# Reshaping a nanobody against a Bacteroides Arm domain

The target is an Arm DNA-binding domain-containing protein from Bacteroides, possibly just one domain of it.

Target sequence: MSKVNFVLLRLKQKKQDMITSVKLMLNKSRILNNGSYPLVFQVIHNRRKKLLYTGYRVKEEVFDELEGKIMNGVSSTFTATEVVKMNRELRKMRNRIDTRIRQLER

Starting nanobody (VHH): QVQLQESGGGLVQPGGSLRLSCAASGSTFSDPSMGWYRQTPGNQRELVATISSDGTIEYADSLKGRFTISRENAENTVYLQMNSLKPEDTAIYYCKYFGFRRGIGPSIYWGQGTQVTVSS

Predicted starting complex, target first:
Amino acid sequence: MSKVNFVLLRLKQKKQDMITSVKLMLNKSRILNNGSYPLVFQVIHNRRKKLLYTGYRVKEEVFDELEGKIMNGVSSTFTATEVVKMNRELRKMRNRIDTRIRQLER
Amino acid sequence: QVQLQESGGGLVQPGGSLRLSCAASGSTFSDPSMGWYRQTPGNQRELVATISSDGTIEYADSLKGRFTISRENAENTVYLQMNSLKPEDTAIYYCKYFGFRRGIGPSIYWGQGTQVTVSS
Repeated sequence: MSKVNFVLLRLKQKKQDMITSVKLMLNKSRILNNGSYPLVFQVIHNRRKKLLYTGYRVKEEVFDELEGKIMNGVSSTFTATEVVKMNRELRKMRNRIDTRIRQLER
Repeated sequence: QVQLQESGGGLVQPGGSLRLSCAASGSTFSDPSMGWYRQTPGNQRELVATISSDGTIEYADSLKGRFTISRENAENTVYLQMNSLKPEDTAIYYCKYFGFRRGIGPSIYWGQGTQVTVSS
């Protein structure tokens, strides 16, 4: 009886250790010709890191690393409306990643 | 690919008017925006006006309501009506098309530019 409870507690603990995190960030190891960086989702799963590329390429001054979003009013290239659409599309991408992770953790 | 065809530039006297047009063809995008930017030598392109598919419009503050952007009913064609033109409006005017392609981030397409010269 106690060994079975111990095994169940260990299984529950291993499931907890598989917590996944997702962060939107600039891949600063890859600067492009115009001084921009690829914008990526960093996914950490089971202590392994994977980068999922969004297709966005933005300069550092345009991206808020703390809030994980593209800033309004900073770029000469993007209008306020365009920034809203860009952040909305990034949120949709995030939701698809979160959904896939939940499916894998079941 | 999106291709942009600009027209309507030229030489005009101060106080005159011009109407620029830009027609987009090729792959359609969901919820696109189109607009106009202008550039003088040695400077960055600056916003003039944009219009989104839902009709939301943005203008550069400095234009004092002299310019009007509009969209053709069939979409993918935008116009810039420029009135009361001043010598400082002299620039190359570029059409911009902004949209999202499925599975790919934002796509920006630029026209070749059309020269507007305001001079007496």

The site comprises a target helix that includes E82, K85, M86 and E89, the loop from S76 to T79 leading into it, and another loop around Y56. Residues are numbered sequentially along each chain, not by an antibody scheme.

All structures here are computed, and every binding outcome comes from a prediction about the interface rather than a measurement. Each variant changes the template, which is the best design so far and initially the starting nanobody.

## CDR3 and its neighbours in CDR1

What does P106I+I108Y do in CDR3?

Result: Predicted affinity decreases. In the template, binder P106 rests against target Y56, and binder I108 against target F78. The variant cannot be placed reliably, perhaps because losing proline's rigidity or adding tyrosine's bulk upsets the fit against these rings.

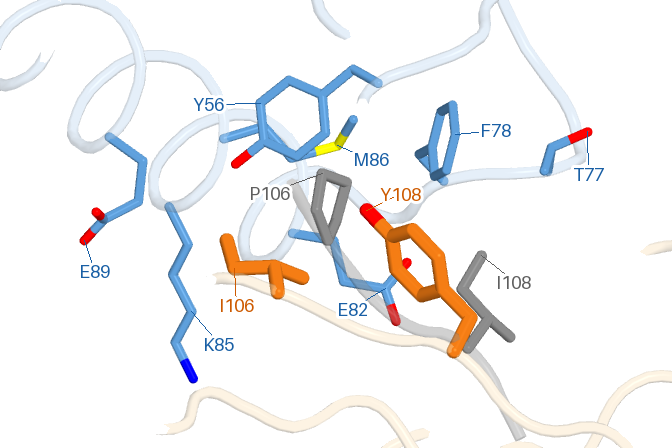
P106I+I108Y near target Y56 and F78, with old side chains in gray, new ones in orange and target residues in blue. Dashes in these pictures mark polar contacts in a single prediction; a bond that most other predictions lack is treated as absent in the text.

How does D31S+F98K fare across CDR1 and CDR3?

Result: The pair is predicted to weaken binding. Binder D31 forms a salt bridge with target K85, while binder F98 nestles among target F78, E82 and M86. The variant's placement is uncertain, but serine removes a complementary charge and lysine brings a charge to a partly hydrophobic patch.

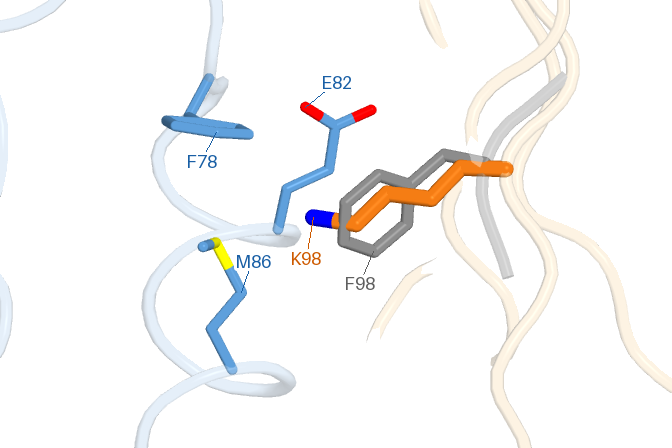
F98K overlaid on the template's pose, beside target F78, E82 and M86.

What happens with S33Y+F98Y in the same loops?

Result: The variant ranks lower. Binder S33 only grazes target E82 and K85, and no dependable binding geometry emerges after the changes. A large ring at 33 may crowd the helix, or the added hydroxyl at 98 may sit poorly near target F78 and M86.

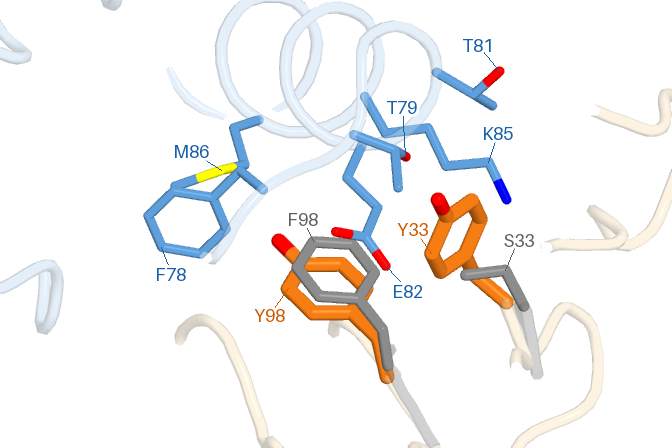
S33Y+F98Y overlaid on the template's pose, near target F78, E82, K85 and M86.

What is the effect of G105R+P106V in CDR3?

Result: Predicted binding is reduced. Binder G105 skims target T54, G55 and Y56, next to the proline's contact with Y56. The new arrangement is unresolved, although glycine and proline both have unusual backbone preferences that this loop may rely on.

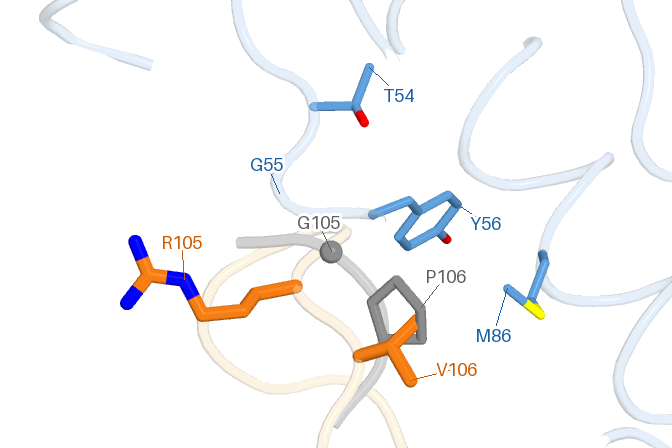
G105R+P106V beside target T54, G55 and Y56.

## CDR2 and the base of CDR3

How does CDR2 respond to T56Q+E58T?

Result: This pair is predicted to destabilize the complex, and the model finds no convincing placement. Binder T56 has little contact with target T81, whereas binder E58 hydrogen-bonds to target T79 and T81, including the T81 backbone. Threonine at 58 is probably too short to reproduce those bonds.

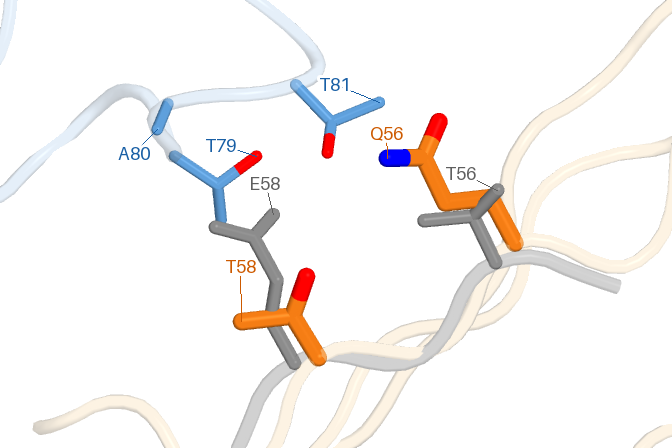
T56Q+E58T near target T79, A80 and T81.

What follows from K96T+I108P at the base of CDR3?

Result: Predicted affinity falls, so the starting nanobody remains the template. Binder K96 bonds to the target T77 backbone and pairs with target E82, while binder I108 meets target F78. The variant's contacts are uncertain, but threonine lacks lysine's reach and charge, and proline could distort the strand.

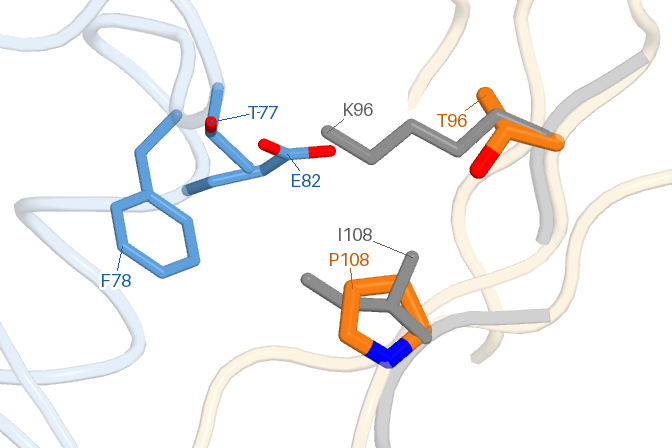
K96T+I108P overlaid on the template's pose, with target T77, F78 and E82.

## The CDR3 tip and flanking positions

What does P32N+R102D do in CDR1 and the CDR3 tip?

Result: Predicted affinity increases greatly, and this variant becomes the template. Binder R102 had no consistent partner. D102 forms salt bridges with target K92 and R96, and its backbone hydrogen-bonds to target E89 and R96.

Binder position 32 only brushes target K85 before and after. Elsewhere, binder S33, Y37 and E58 gain contacts, while F100 loses touch with target Y56 and M86, and D31 loses its backbone bond to target K85. Matching an acid to the basic end of the helix is the likeliest explanation, though neither change is tested alone.

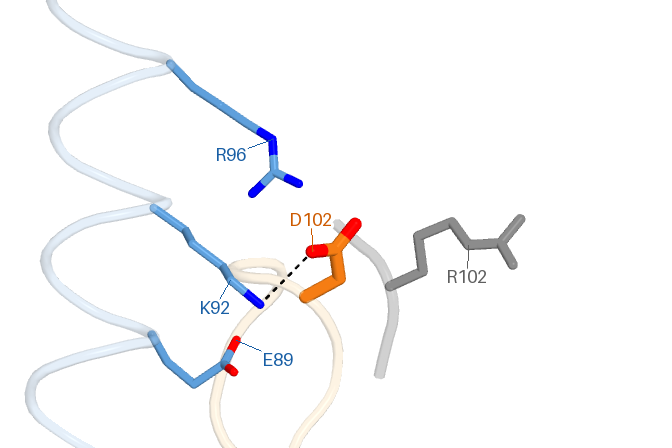
R102D with target E89, K92 and R96, the earlier binder overlaid on the new pose.

How does D102R+I104F at the tip compare?

Result: It ranks lower. Binder R102 gives up the aspartate's salt bridges and sits near the like charge of target R96, which suggests repulsion. Binder F104, like the isoleucine before it, makes only glancing contact. The salt bridge from binder D31 to target R88 also disappears.

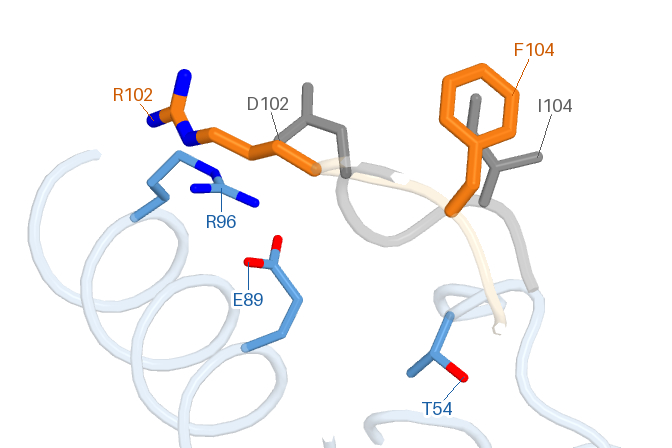
D102R+I104F near target T54, E89 and R96, the earlier binder overlaid on the new pose.

What comes of G103D+P106M in CDR3?

Result: The changes are predicted to weaken binding severely. The backbone of binder G103 bonds to target E89 and R96, and binder P106 lies against target G55 and Y56. No trustworthy complex is modelled, possibly because the loop changes shape or the new acid approaches target E89.

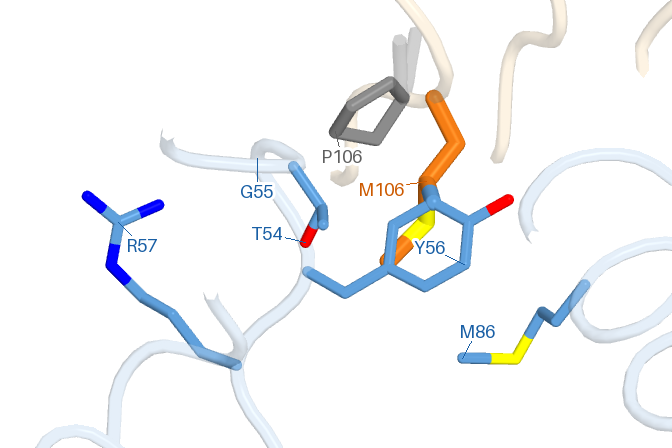
P106M beside target G55, Y56 and R57.

How does E58Q+D102Y affect CDR2 and the tip?

Result: Predicted binding is sharply reduced, with the nanobody's position left in doubt. Tyrosine cannot replace the salt bridges of binder D102. Glutamine keeps the length of binder E58 but swaps an acceptor oxygen for a donor group, which may suit the hydroxyls and backbone of target T79 to T81 less well.

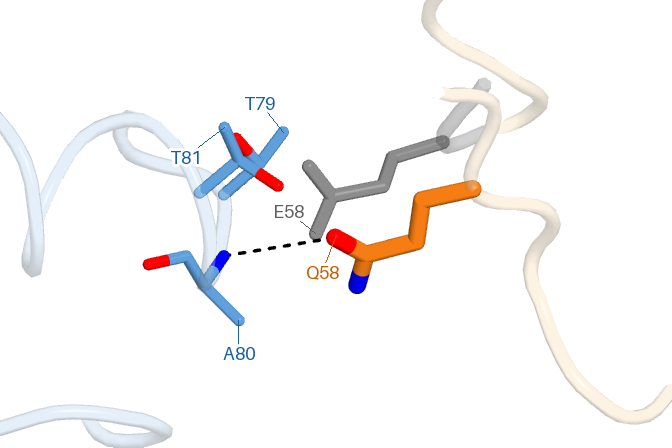
E58Q beside target T79, A80 and T81.

## Along the helix and the loop before it

What does D31L+T50I do in CDR1 and CDR2?

Result: Predicted affinity drops steeply. In this template, binder D31 pairs with target K85 and R88, and binder T50 touches target T79. The variant has no well-defined placement, but leucine cannot form those salt bridges, and isoleucine trades a small polar side chain for a larger nonpolar one.

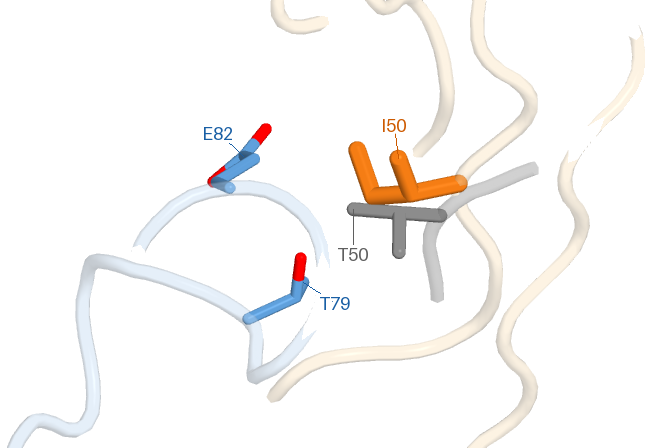
T50I near target T79 and E82.

What happens with K96P+P106R in CDR3?

Result: The variant ranks far lower and is not docked with any certainty. Proline at binder position 96 removes the charge that pairs with target E82 and may disrupt the strand. Arginine at 106 replaces the compact ring lying against target G55 and Y56.

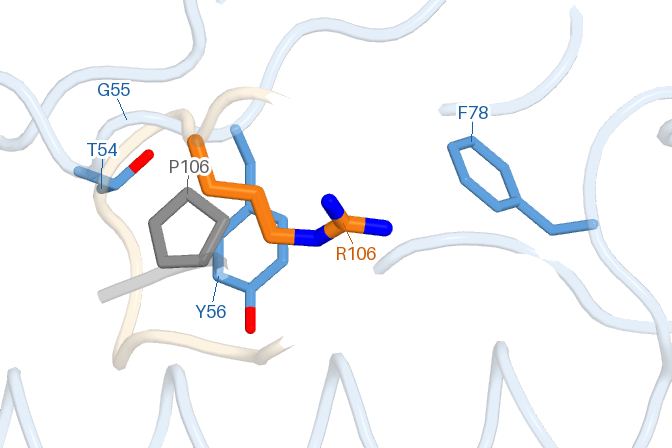
P106R overlaid on the template's pose, near target G55, Y56 and F78.

How does T56I+I104L fare in CDR2 and CDR3?

Result: The pair is predicted to stabilize the complex and is carried forward. Binder I56 settles against target T81, and binder L104 against target R96, where both contacts had been marginal. Nonpolar side chains may suit threonine's methyl group and arginine's hydrocarbon stem. Binder D54 also gains a salt bridge to target K85, and the binder R101 backbone bonds to target E89.

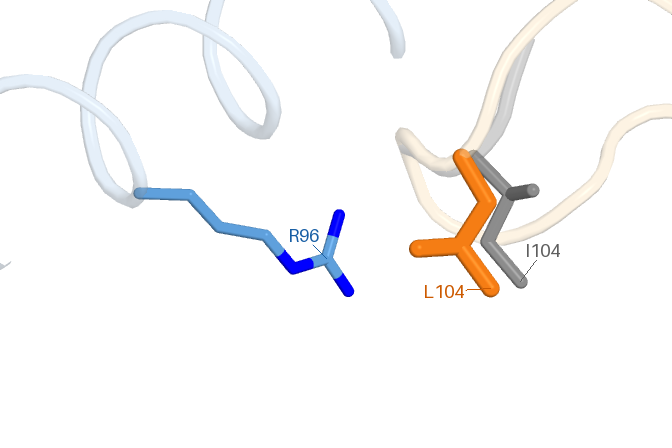
I104L beside target R96.

What is the effect of F29S+S33T in CDR1?

Result: Predicted binding is improved, making this the new template. Binder position 29 has no lasting target contact in either form. Binder T33 still leans on target E82 but lacks serine's hydrogen bond to it. Binder F100 regains target M86, while binder L104 loses its close fit with target R96. These contacts do not clearly explain the gain.

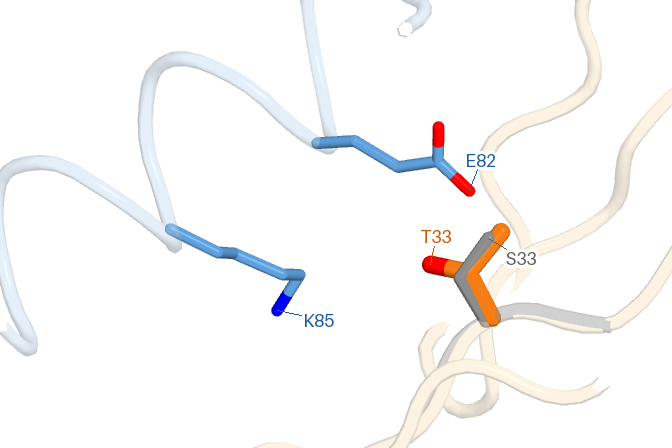
S33T near target E82 and K85.

## CDR3 and the facing CDR2 surface

What does G103A+P106H do within CDR3?

Result: Predicted affinity decreases markedly. Binder A103 loses glycine's backbone bonds to target E89 and R96, and binder H106 merely grazes target G55 and R57. Binder R101 and D102 also lose their backbone bonds to target E89. This suggests that the whole tip rearranges, though either change could be responsible.

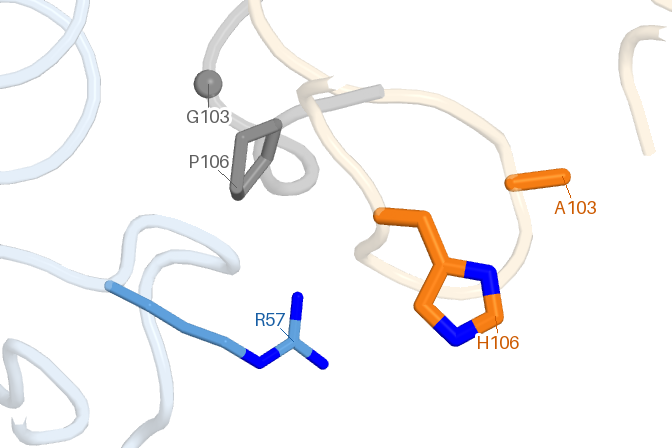
G103A+P106H with target R57, the earlier binder overlaid on the new pose.

How does E58Q+G105Q compare?

Result: It is predicted to destabilize the complex considerably, and its geometry is uncertain. Glutamine at binder position 58 may again disturb the hydrogen bonds to target T79, A80 and T81. Binder G105 has only faint contact with target T54 and M93, so any cost there may come from loop shape or crowding.

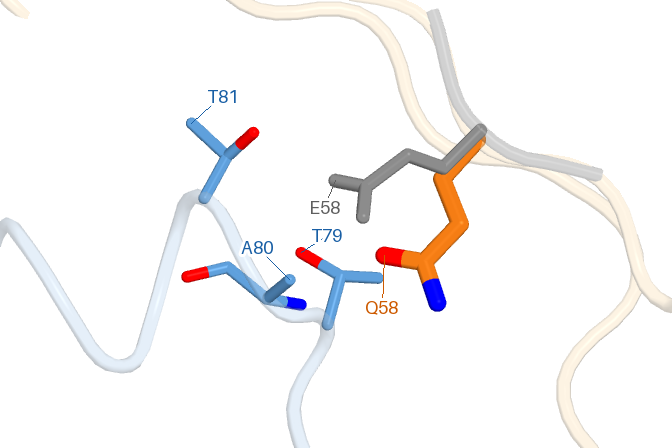
E58Q overlaid on the template's pose, with target T79, A80 and T81.

What follows from S52T+F100L in CDR2 and CDR3?

Result: Predicted binding is much reduced. Binder F100 spreads across target E82, K85, M86 and E89, whereas L100 keeps only K85. Binder position 52 stays on the fringe of target T81 and K85. Binder T33, I56 and F98 lose contacts too, so the broad ring probably helps seat the surrounding interface.

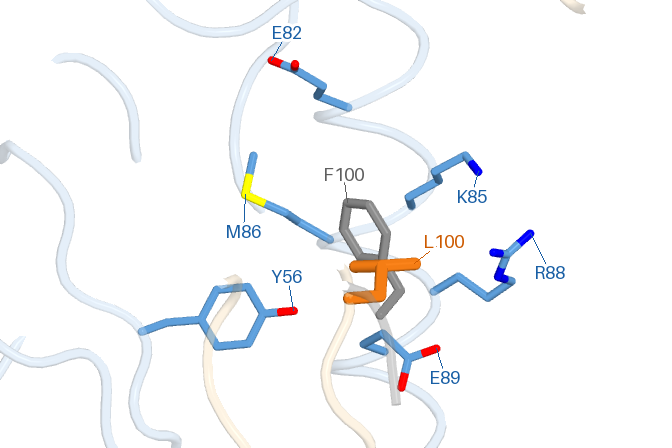
F100L among target E82, K85, M86 and E89.

How does the tip respond to R101V+G103R?

Result: The variant ranks far lower. Binder R101 loses its backbone bond to target E89, G103's bonds to target E89 and R96 vanish, and neither replacement finds a regular partner. Because the lost bonds involve the binder's main chain, altered loop shape is a plausible cause.

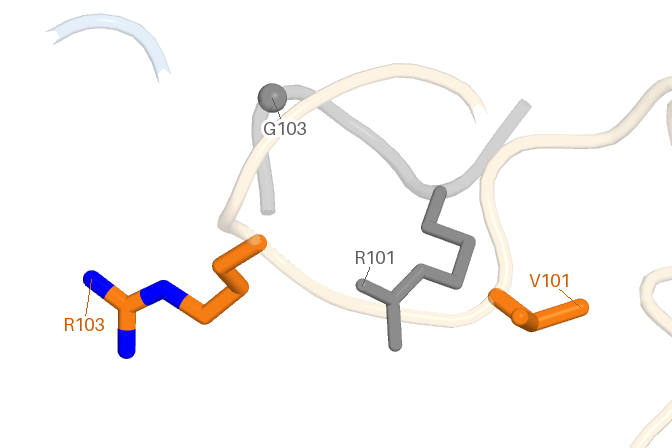
R101V+G103R, the earlier binder overlaid on the new pose, with no target residue near enough to draw.

What does T50V+D102W do in CDR2 and the tip?

Result: The pair is predicted to weaken binding substantially, and the nanobody shifts on the target. Binder V50 retains the contact with target T79. Binder W102 lies against target V4 and M93 instead of pairing with K92 and R96, and binder R101 and G103 lose their bonds to target E89. The new hydrophobic contact apparently fails to offset these losses.

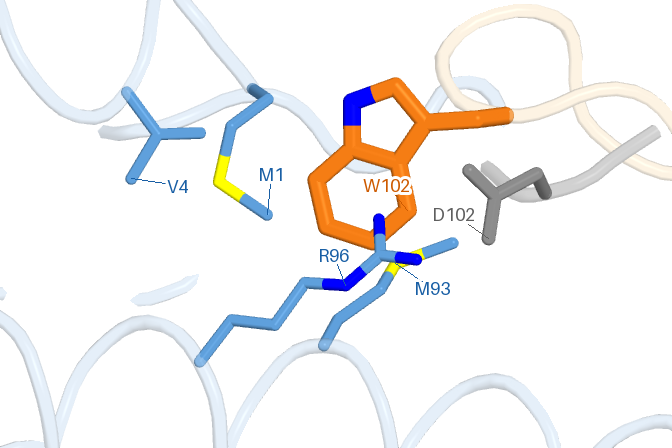
D102W near target V4, M93 and R96, the earlier binder overlaid on the new pose.

## What this target wants from a binder

The best design carries P32N+R102D, T56I+I104L and F29S+S33T. It ranks far higher than the start, and its interface is predicted with confidence.

Final sequence: QVQLQESGGGLVQPGGSLRLSCAASGSTSSDNTMGWYRQTPGNQRELVATISSDGIIEYADSLKGRFTISRENAENTVYLQMNSLKPEDTAIYYCKYFGFRDGLGPSIYWGQGTQVTVSS

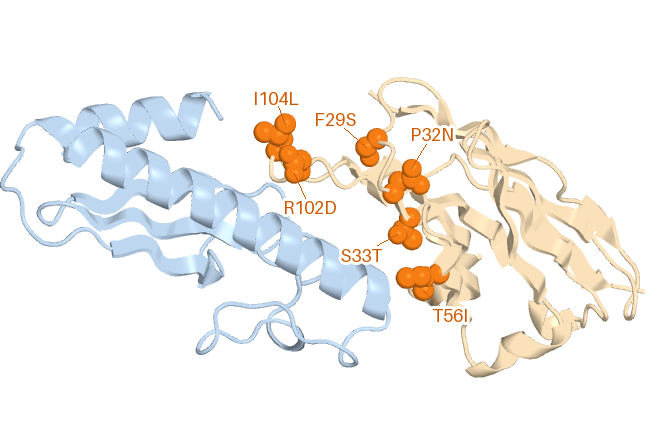
The final complex, with the target in pale blue, the binder in pale orange and changed side chains as orange spheres.

The predictions favor complementary charges along the target helix. That means binder acids at 102 for target K92 and R96, at 31 for K85 and R88, and at 54 for K85, with binder K96 facing target E82. Binder E58 supplies hydrogen bonds to target T79 through T81, and framework Y37 and L47 meet target T77 and T79.

Between these polar contacts, the predictions favor phenylalanines at binder 98 and 100, covering target Y56, F78, M86 and the neighbouring helix surface. Binder I56 suits target T81, and the small threonines at binder 33 and 50 fit against target E82 and T79. In CDR3, G103 appears to let the backbone reach target E89 and R96, while P106 sits against target G55 and Y56.

The predictions disfavor a basic or aromatic residue at binder 102, loss of the charges at 31, 58 or 96, and replacement of the phenylalanines, G103, G105 or P106. Since every variant pairs two changes, these preferences for individual positions remain inferences.